Designing a minibinder against a CARD domain-containing protein

The target is a CARD domain-containing protein from Gnathostomata.

Target sequence: MESDSGQIPEEEEDSEQDQLWERIESKRHVLTKSINPIKLTDYLRQCKVIDEEDEDEVLRSHLLTTRRARASRLLDILRSRGNRGYEAFLESLELYYAELYKLITGKEPTRCCSLLVGK

Starting binder sequence: GMSLREKIKKNLKKALKEAKKKGFDVDSEEILFKLDKGIDVEYEDENYRAFVEVEYDPEDGKTYFSFFVLNKKTLEIFEMELEV

Backbone model:
């Protein structure tokens, strides 16, 4: 149980997660201008990191009058969902916005829609 | 006078011209055609992803046009924002 392999220590995982979340926040301008939330919300619902009320707010709230505002709100919601929100967001980028996945992680995507369609 | 859509199209033509000068060679005719279908334009080709966004600000009563292009292969960006 003191082994890091079985359960990642909170300090090490939190530091890595914070570093990666900071990379997302440092790219917030490009992200909010580049994504359309409606392309991501079905996957994020499947991951259970957003629920029906979250999706309805992001896609249909009269307070979110632009695609950019809707994208910004989606990022805020996902950030509030901690590590699961972070992971699901990157997966959604890997699936639908591969160039943004690369921008954030520095890694080439290993997934695409054709590879994931099989289950 | 000129309708809101015509003003947005004028701004888009200006932004497309500037983008091309900077080497972002998107298909201007396709982007302008998409604008005729709606003011929130999404465009993608093999090399680029681009967006047009229009926002009305009720605090100052002004409408703002925003054009953004990402080169998907180099990750370079072009942006332009204009009051409509």
């Amino acid at each position: 149980m003191e082994s890091d392999s079985g359960q990642i220590p909170e300090e090490e995982e939190d530091s890595e997660q914070d570093q990666l979340w900071e990379r997302i926040e440092s790219k917030r301008h490009v992200l909010t201008k580049s994504i359309n939330p409606i392309k991501l919300t079905d996957y994020l619902r499947q991951c259970k990191v957003i629920d029906e009320e979250d999706e309805d707010e992001v896609l249909r709230s009269h307070l979110l009058t632009t695609r950019r505002a809707r994208a910004s709100r989606l990022l805020d919601i996902l950030r509030s969902r901690g590590n699961r929100g972070y992971e699901a967001f990157l997966e959604s980028l890997e699936l639908y916005y591969a160039e943004l996945y690369k921008l954030i992680t520095g890694k080439e995507p290993t997934r695409c829609c054709s590879l994931l369609v099989g289950k | 006078g000129m309708s809101l859509r015509e003003k947005i199209k004028k701004n888009l033509k200006k932004a497309l011209k500037e983008a091309k000068k900077k080497g972002f060679d998107v298909d201007s005719e396709e982007i302008l055609f998409k604008l005729d279908k709606g003011i929130d334009v999404e465009y993608e080709d093999e090399n680029y992803r681009a967006f047009v966004e229009v926002e009305y600000d009720p605090e100052d009563g002004k409408t703002y046009f925003s054009f953004f292009v990402l080169n998907k292969k180099t990750l370079e960006i072009f942006e332009m924002e204009l009051e409509v």

Every structure and change in binding described here is a computed prediction, not an experimental observation.

Q: In the first trial, the starting binder receives leucine in place of Phe51 and tyrosine in place of Lys72. Indicate whether this raises, lowers, or preserves predicted binding.

A: It lowers it. The substitutions shrink a hydrophobic side chain on the second strand and remove a positive charge from a loop. Neither design has a reliable placement on the target, so contacts cannot explain the loss. The starting design remains the running best.

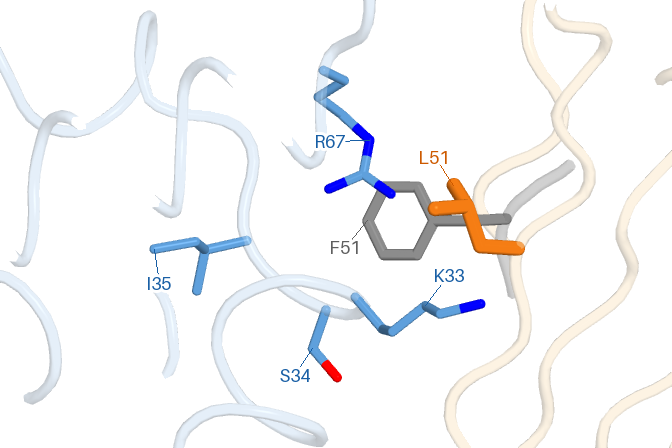
Leucine in place of binder Phe51 near target Lys33, Ser34, Ile35 and Arg67, with the old side chain gray, the new one orange and target residues blue. Throughout, dashed lines are the polar contacts of just the one model drawn; the description keeps to bonds found in a majority of the models.

Q: Could you say whether, with asparagine in place of Leu75, the binder is predicted to attach better than before?

A: No, it is predicted to attach less well. A small polar amide replaces a hydrophobic side chain on the fourth strand, but with the pose still uncertain, no particular contact can be blamed.

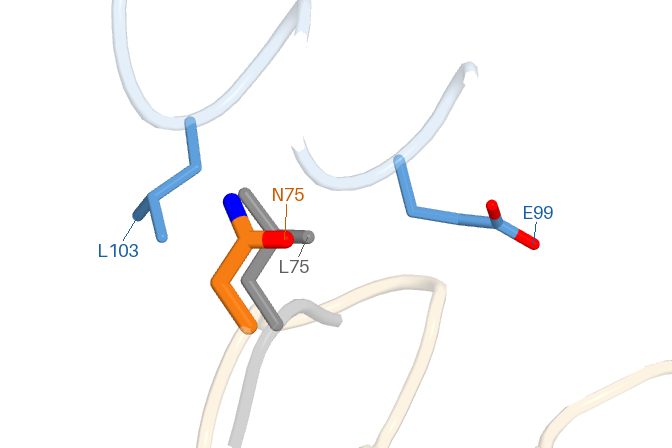
Asparagine in place of binder Leu75, with target Glu99 and Leu103.

Q: Would valine in place of Arg49 leave the binder binding any differently from the running best?

A: Yes, more weakly, according to the prediction. This second-strand position loses both its charge and its reach, and there is still no dependable pose to interpret.

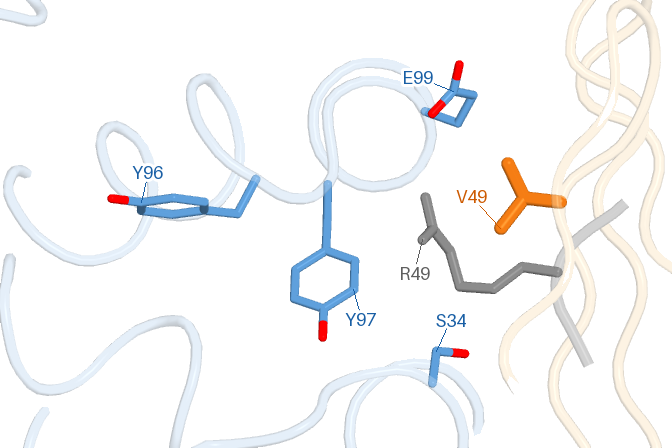
Valine in place of binder Arg49, with target Ser34, Tyr96, Tyr97 and Glu99.

Q: What is lysine in place of Glu46 likely to do to predicted binding?

A: Likely nothing. Reversing the charge of this binder loop residue leaves the placement unresolved, and the substitution is not kept.

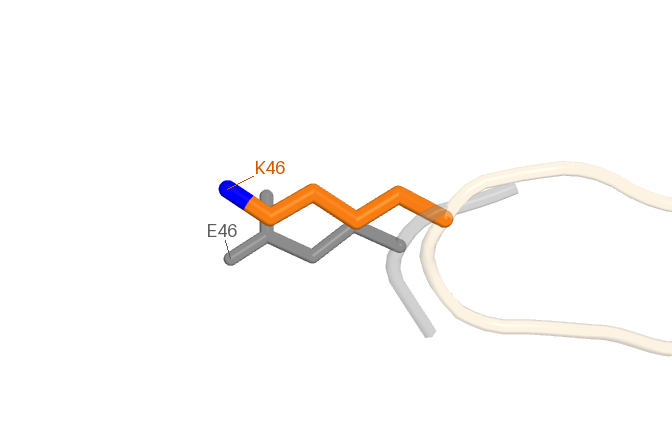
Lysine in place of binder Glu46, with no target residue close enough to draw.

Q: Statement: glutamate in place of Arg49 would impair recognition of the target. True?

A: Not true; predicted recognition stays steady. Glutamate reverses the charge but, unlike valine, keeps the position polar, which may be why it is tolerated. The pose remains uncertain, and arginine stays.

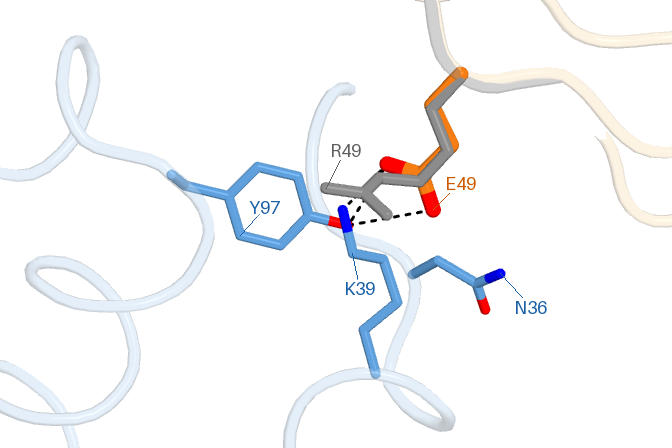
Glutamate in place of binder Arg49, with target Asn36, Lys39 and Tyr97 and the old binder laid onto the new pose.

Q: Indicate whether glutamine in place of Ser66 raises, lowers, or preserves predicted binding.

A: It preserves it. A longer neutral side chain on the third strand does not settle the binder onto the target, and the starting design is still the running best.

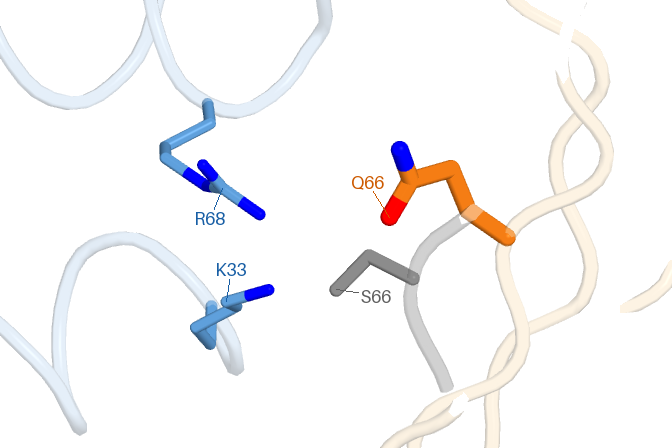
Glutamine in place of binder Ser66, with target Lys33 and Arg68.

Q: Could you say whether, with phenylalanine in place of Arg49, the binder is predicted to attach better?

A: No, it is predicted to attach less well. Like valine, phenylalanine puts a hydrophobic group where a charged one was. That hints at a preference for polarity, although no trustworthy pose backs the idea.

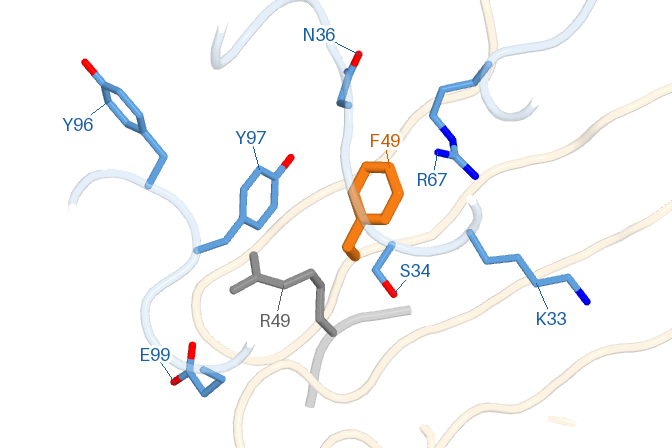
Phenylalanine in place of binder Arg49, with nearby target residues including Ser34, Tyr96, Tyr97 and Glu99.

Q: Would aspartate in place of Ser66 leave the binder binding any differently from the running best?

A: Yes, far more strongly in the prediction, and this becomes the running best. The binder now has a defined pose, yet Asp66 makes no consistent contact with the target, so direct contacts do not explain the gain. Since neutral glutamine made little difference, the negative charge may help by attracting the target's nearby Lys33 and Arg68.

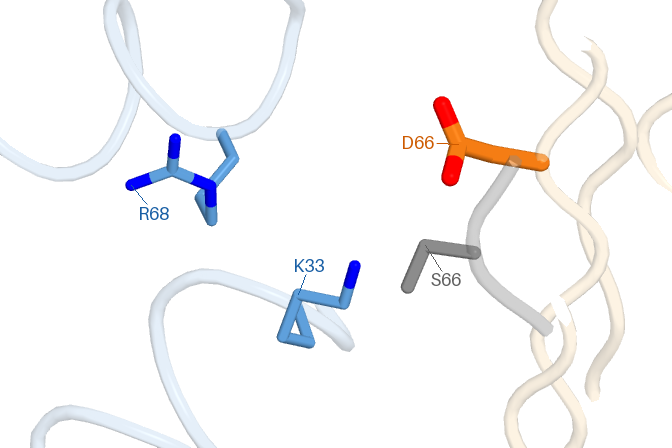
Aspartate in place of binder Ser66, with target Lys33 and Arg68.

Q: What are aspartate in place of Glu53 and phenylalanine in place of Leu75 together likely to do to predicted binding?

A: Likely enhance it greatly, and both are carried forward. On the second strand, the shorter Asp53 keeps the salt bridge and packing with target Arg67 but gives up a hydrogen bond to its backbone. Phe75 rests against target Glu99 and Leu103, as leucine did, and its broader ring may cover them better.

Elsewhere, binder Glu42 loses a hydrogen bond to target Asn36, and binder Arg49 comes close to the similarly charged target Lys39. These contacts do not readily account for so large a gain, and neither substitution can be credited alone.

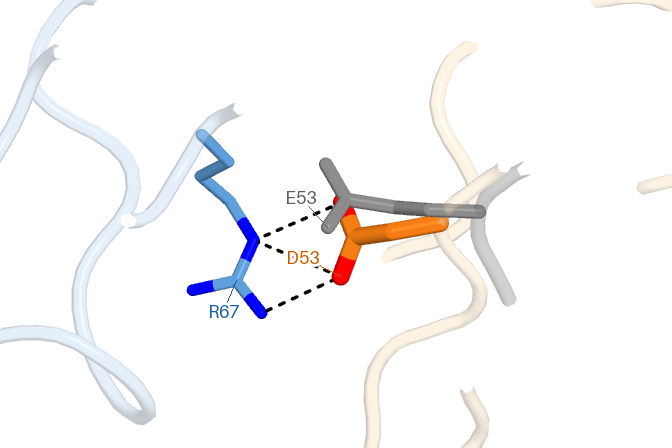
Aspartate in place of binder Glu53, with target Arg67.

Q: Statement: isoleucine in place of Arg49 would impair recognition of the target. True?

A: True, predicted recognition is severely impaired. In the running best, Arg49 lies against target Tyr97 and forms a salt bridge with Glu99, despite having Lys39 nearby. Isoleucine loses both interactions and only grazes target Ser34, while binder Glu42 regains its hydrogen bond to Asn36. With valine and phenylalanine also losing earlier and glutamate tolerated, the site seems to suit a flexible side chain with a polar tip.

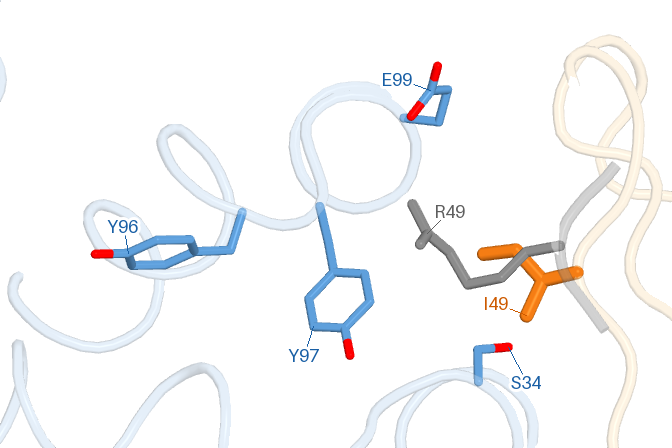
Isoleucine in place of binder Arg49, with target Ser34, Tyr96, Tyr97 and Glu99.

Q: Indicate whether leucine in place of Phe75, with lysine in place of Glu79, raises, lowers, or preserves predicted binding.

A: It lowers it sharply, and the binder no longer has a reliable pose. In the running best, Phe75 covers target Glu99 and Leu103, and Glu79, also on the fourth strand, forms a salt bridge with target Lys33. Lysine would turn that attraction into repulsion. Because Leu75 was compatible with a defined pose earlier, the charge reversal is the likelier cause, though this trial does not separate the two.

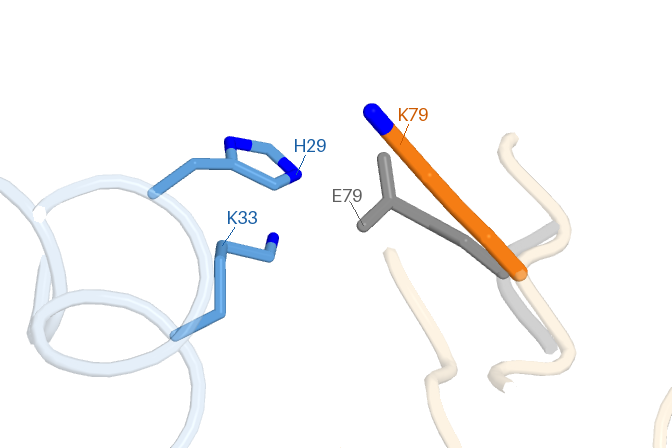
Lysine in place of binder Glu79, with target His29 and Lys33 and the variant laid onto the earlier design's pose.

Q: Could you say whether, with lysine in place of Glu6 and tyrosine in place of Ile77, the binder is predicted to attach better?

A: Yes, it is predicted to attach better, and both substitutions enter the running best. On the fourth strand, Ile77 only brushed target His29, whereas the larger tyrosine ring settles against both His29 and Val30 on a target helix. Position 6, in the binder's first helix, has no lasting target contact with either side chain. The added packing is a plausible explanation, but a contribution from lysine cannot be excluded.

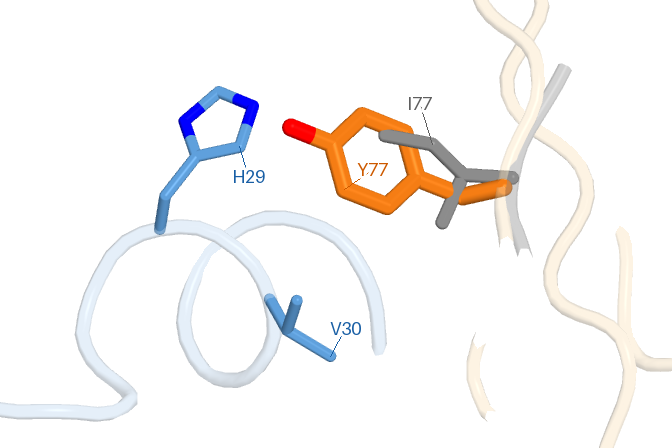
Tyrosine in place of binder Ile77, with target His29 and Val30.

Q: Would tryptophan in place of Phe68 leave the binder binding any differently from the running best?

A: Yes, more strongly in the prediction, so tryptophan is kept. From the third strand, Phe68 leaned on target Lys33 and Ser34. Trp68 spreads across His29, Val30 and Lys33 and forms a hydrogen bond with Ser34. Its indole offers a wider surface and a hydrogen-bond donor that phenylalanine lacks, which probably suits this partly polar helix face.

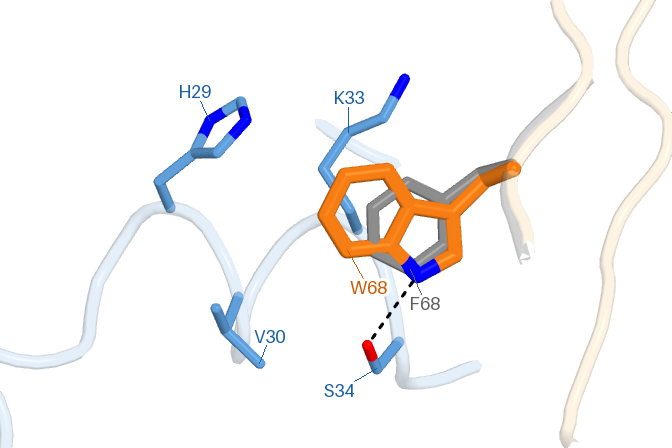
Tryptophan in place of binder Phe68, with target His29, Val30, Lys33 and Ser34.

Q: What are aspartate in place of Phe51 and tyrosine in place of Leu70 likely to do to predicted binding?

A: Likely diminish it greatly, leaving no dependable pose. Phe51 nestles against target Ser34, Ile35 and Arg67, while Leu70, on the third strand, meets target Val30. Aspartate removes a broad nonpolar surface and may be costly to bury, and tyrosine may be too bulky for leucine's space. Either or both could be responsible.

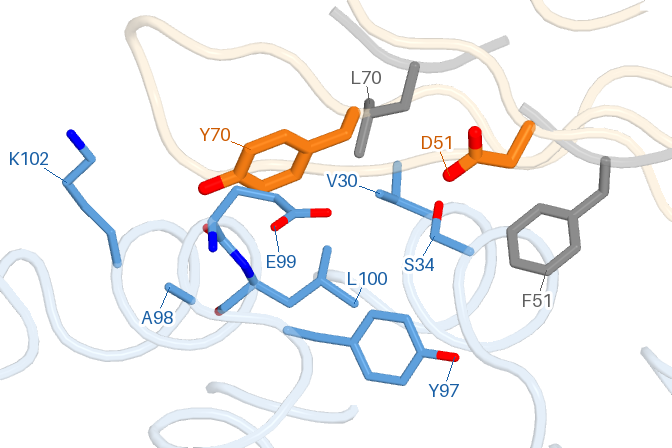
Aspartate in place of binder Phe51 and tyrosine in place of Leu70, with target residues including Val30, Ser34, Tyr97 and Leu100 and the variant laid onto the earlier design's pose.

Q: Statement: glutamate in place of Asp53, with asparagine in place of Leu70, would impair recognition of the target. True?

A: True, predicted recognition is greatly impaired, and the binder sits differently. Glu53 keeps the salt bridge to target Arg67 and adds a hydrogen bond to Asn36, but the packing on Arg67 is gone. Asn70 abandons target Val30 and hydrogen bonds to target Asp42 instead. Glu53 served in an earlier running best, so the lost hydrophobic contact at position 70 is a reasonable but unproven suspect.

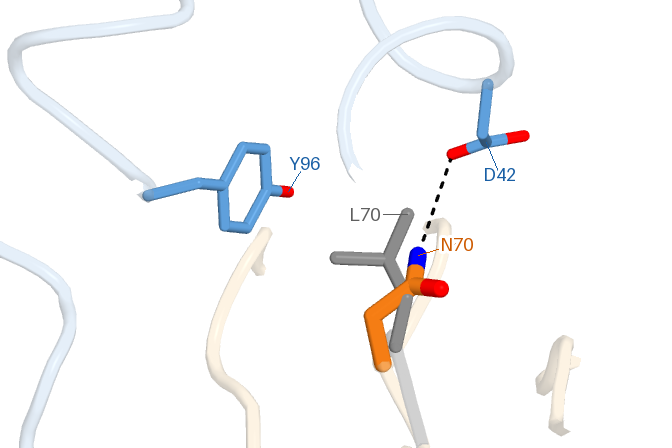
Asparagine in place of binder Leu70, with target Asp42 and Tyr96 and the old binder laid onto the new pose.

Q: Indicate whether glutamine in place of Glu79 raises, lowers, or preserves predicted binding.

A: It lowers it greatly. By this stage, Glu79 forms a hydrogen bond with target His29. With glutamine the binder adopts another pose, in which this residue merely skims target Lys39. The two side chains are nearly the same size, so the negative charge probably matters, in keeping with the earlier loss involving lysine here.

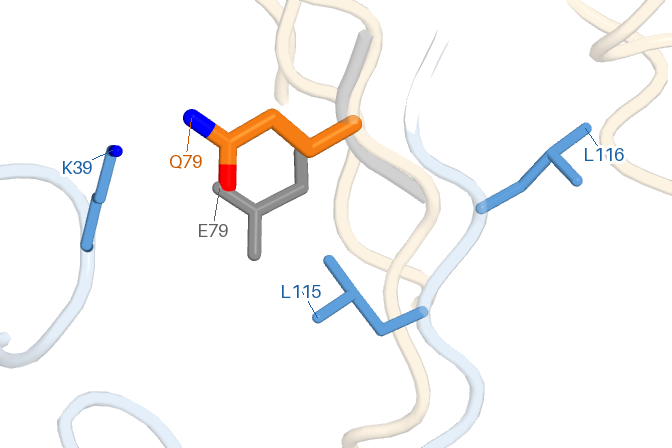
Glutamine in place of binder Glu79, with target Lys39, Leu115 and Leu116 and the old binder laid onto the new pose.

Q: Could you say whether, with valine in place of Phe51 and asparagine in place of Asp53, the binder is predicted to attach better?

A: No, it is predicted to attach less well. Valine still reaches target Arg67 but no longer meets Ser34 or Ile35. Neutral asparagine loses the salt bridge and makes only glancing contact with Arg67. Binder Glu42 also moves its hydrogen bond from target Tyr97 to Asn36. Both reduced packing and lost charge may contribute.

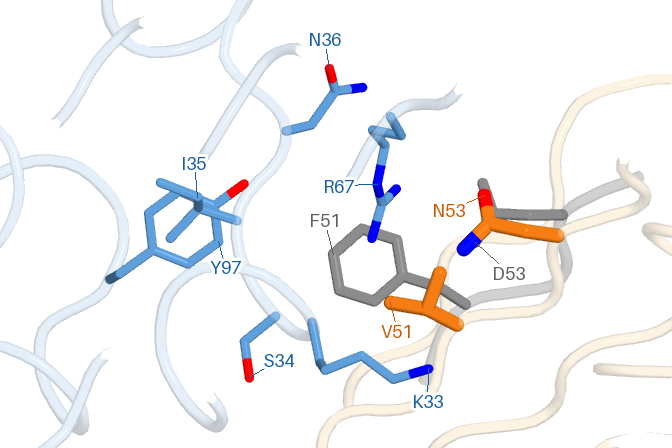
Valine in place of binder Phe51 and asparagine in place of Asp53, with target residues including Ser34, Ile35, Asn36 and Arg67.

Q: Would glycine in place of Asp53 leave the binder binding any differently from the running best?

A: Yes, far more weakly in the prediction. Glycine loses both the salt bridge and the packing with target Arg67. Binder Phe51 slips off target Ile35, and binder Glu42 shifts from Tyr97 to Asn36. Asp53 therefore appears to hold its neighbours in position as well. Glycine's flexibility may also loosen the strand, which could explain why it fares worse than the variant containing asparagine.

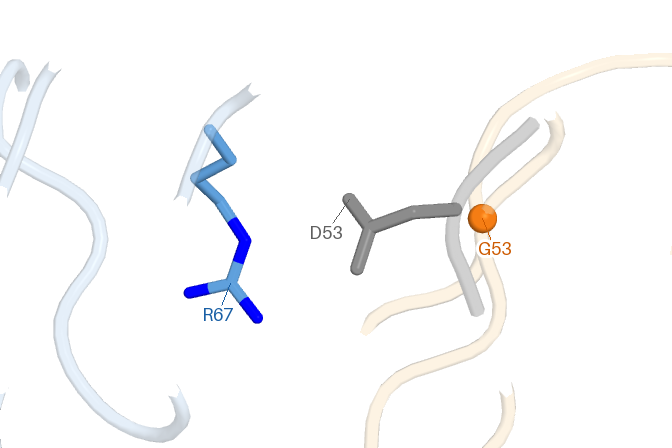
Glycine in place of binder Asp53, with target Arg67.

The best design overall is the one from the tryptophan trial. It carries Lys6, Asp53, Asp66, Trp68, Phe75 and Tyr77, has a confidently modelled interface, and is predicted to bind far better than the start.

Final binder sequence: GMSLRKKIKKNLKKALKEAKKKGFDVDSEEILFKLDKGIDVEYEDENYRAFVDVEYDPEDGKTYFDFWVLNKKTFEYFEMELEV

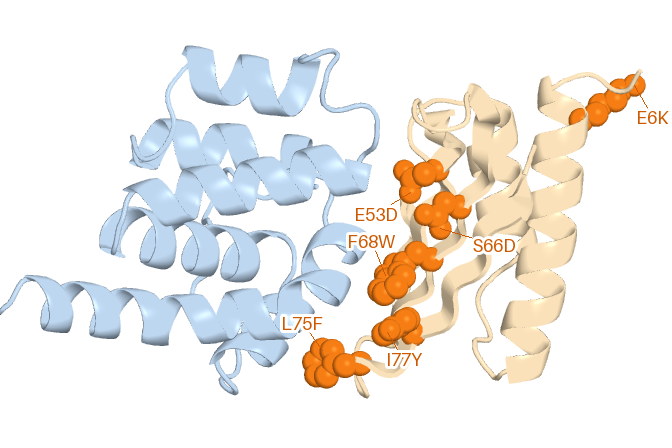
The whole final complex, with the target pale blue, the binder pale orange and side chains that differ from the start as orange spheres.

For this target, the predictions favor a sheet that combines aromatic and hydrophobic packing with well-placed acids. Binder Trp68, Tyr77 and Leu70 cover the target helix around His29 and Val30, Phe51 meets Ser34, Ile35 and Arg67, and Phe75 rests on Glu99 and Leu103. Of these, only Trp68 is shown to help by a single substitution.

The favored acids are binder Asp53 facing target Arg67, Glu79 facing His29, and Asp66, which forms a salt bridge with Lys33 in the final model. Binder Arg49 supplies a long, polar side chain for target Tyr97 and Glu99. Binder Glu42, never varied, pairs with target Lys39 and Tyr97.

The predictions argue against hydrophobic residues at binder position 49 and against removing the negative charge at 53 or 79. More tentatively, since the evidence comes from paired substitutions, they also disfavor shrinking Phe51 or replacing Leu70 with something polar or bulky.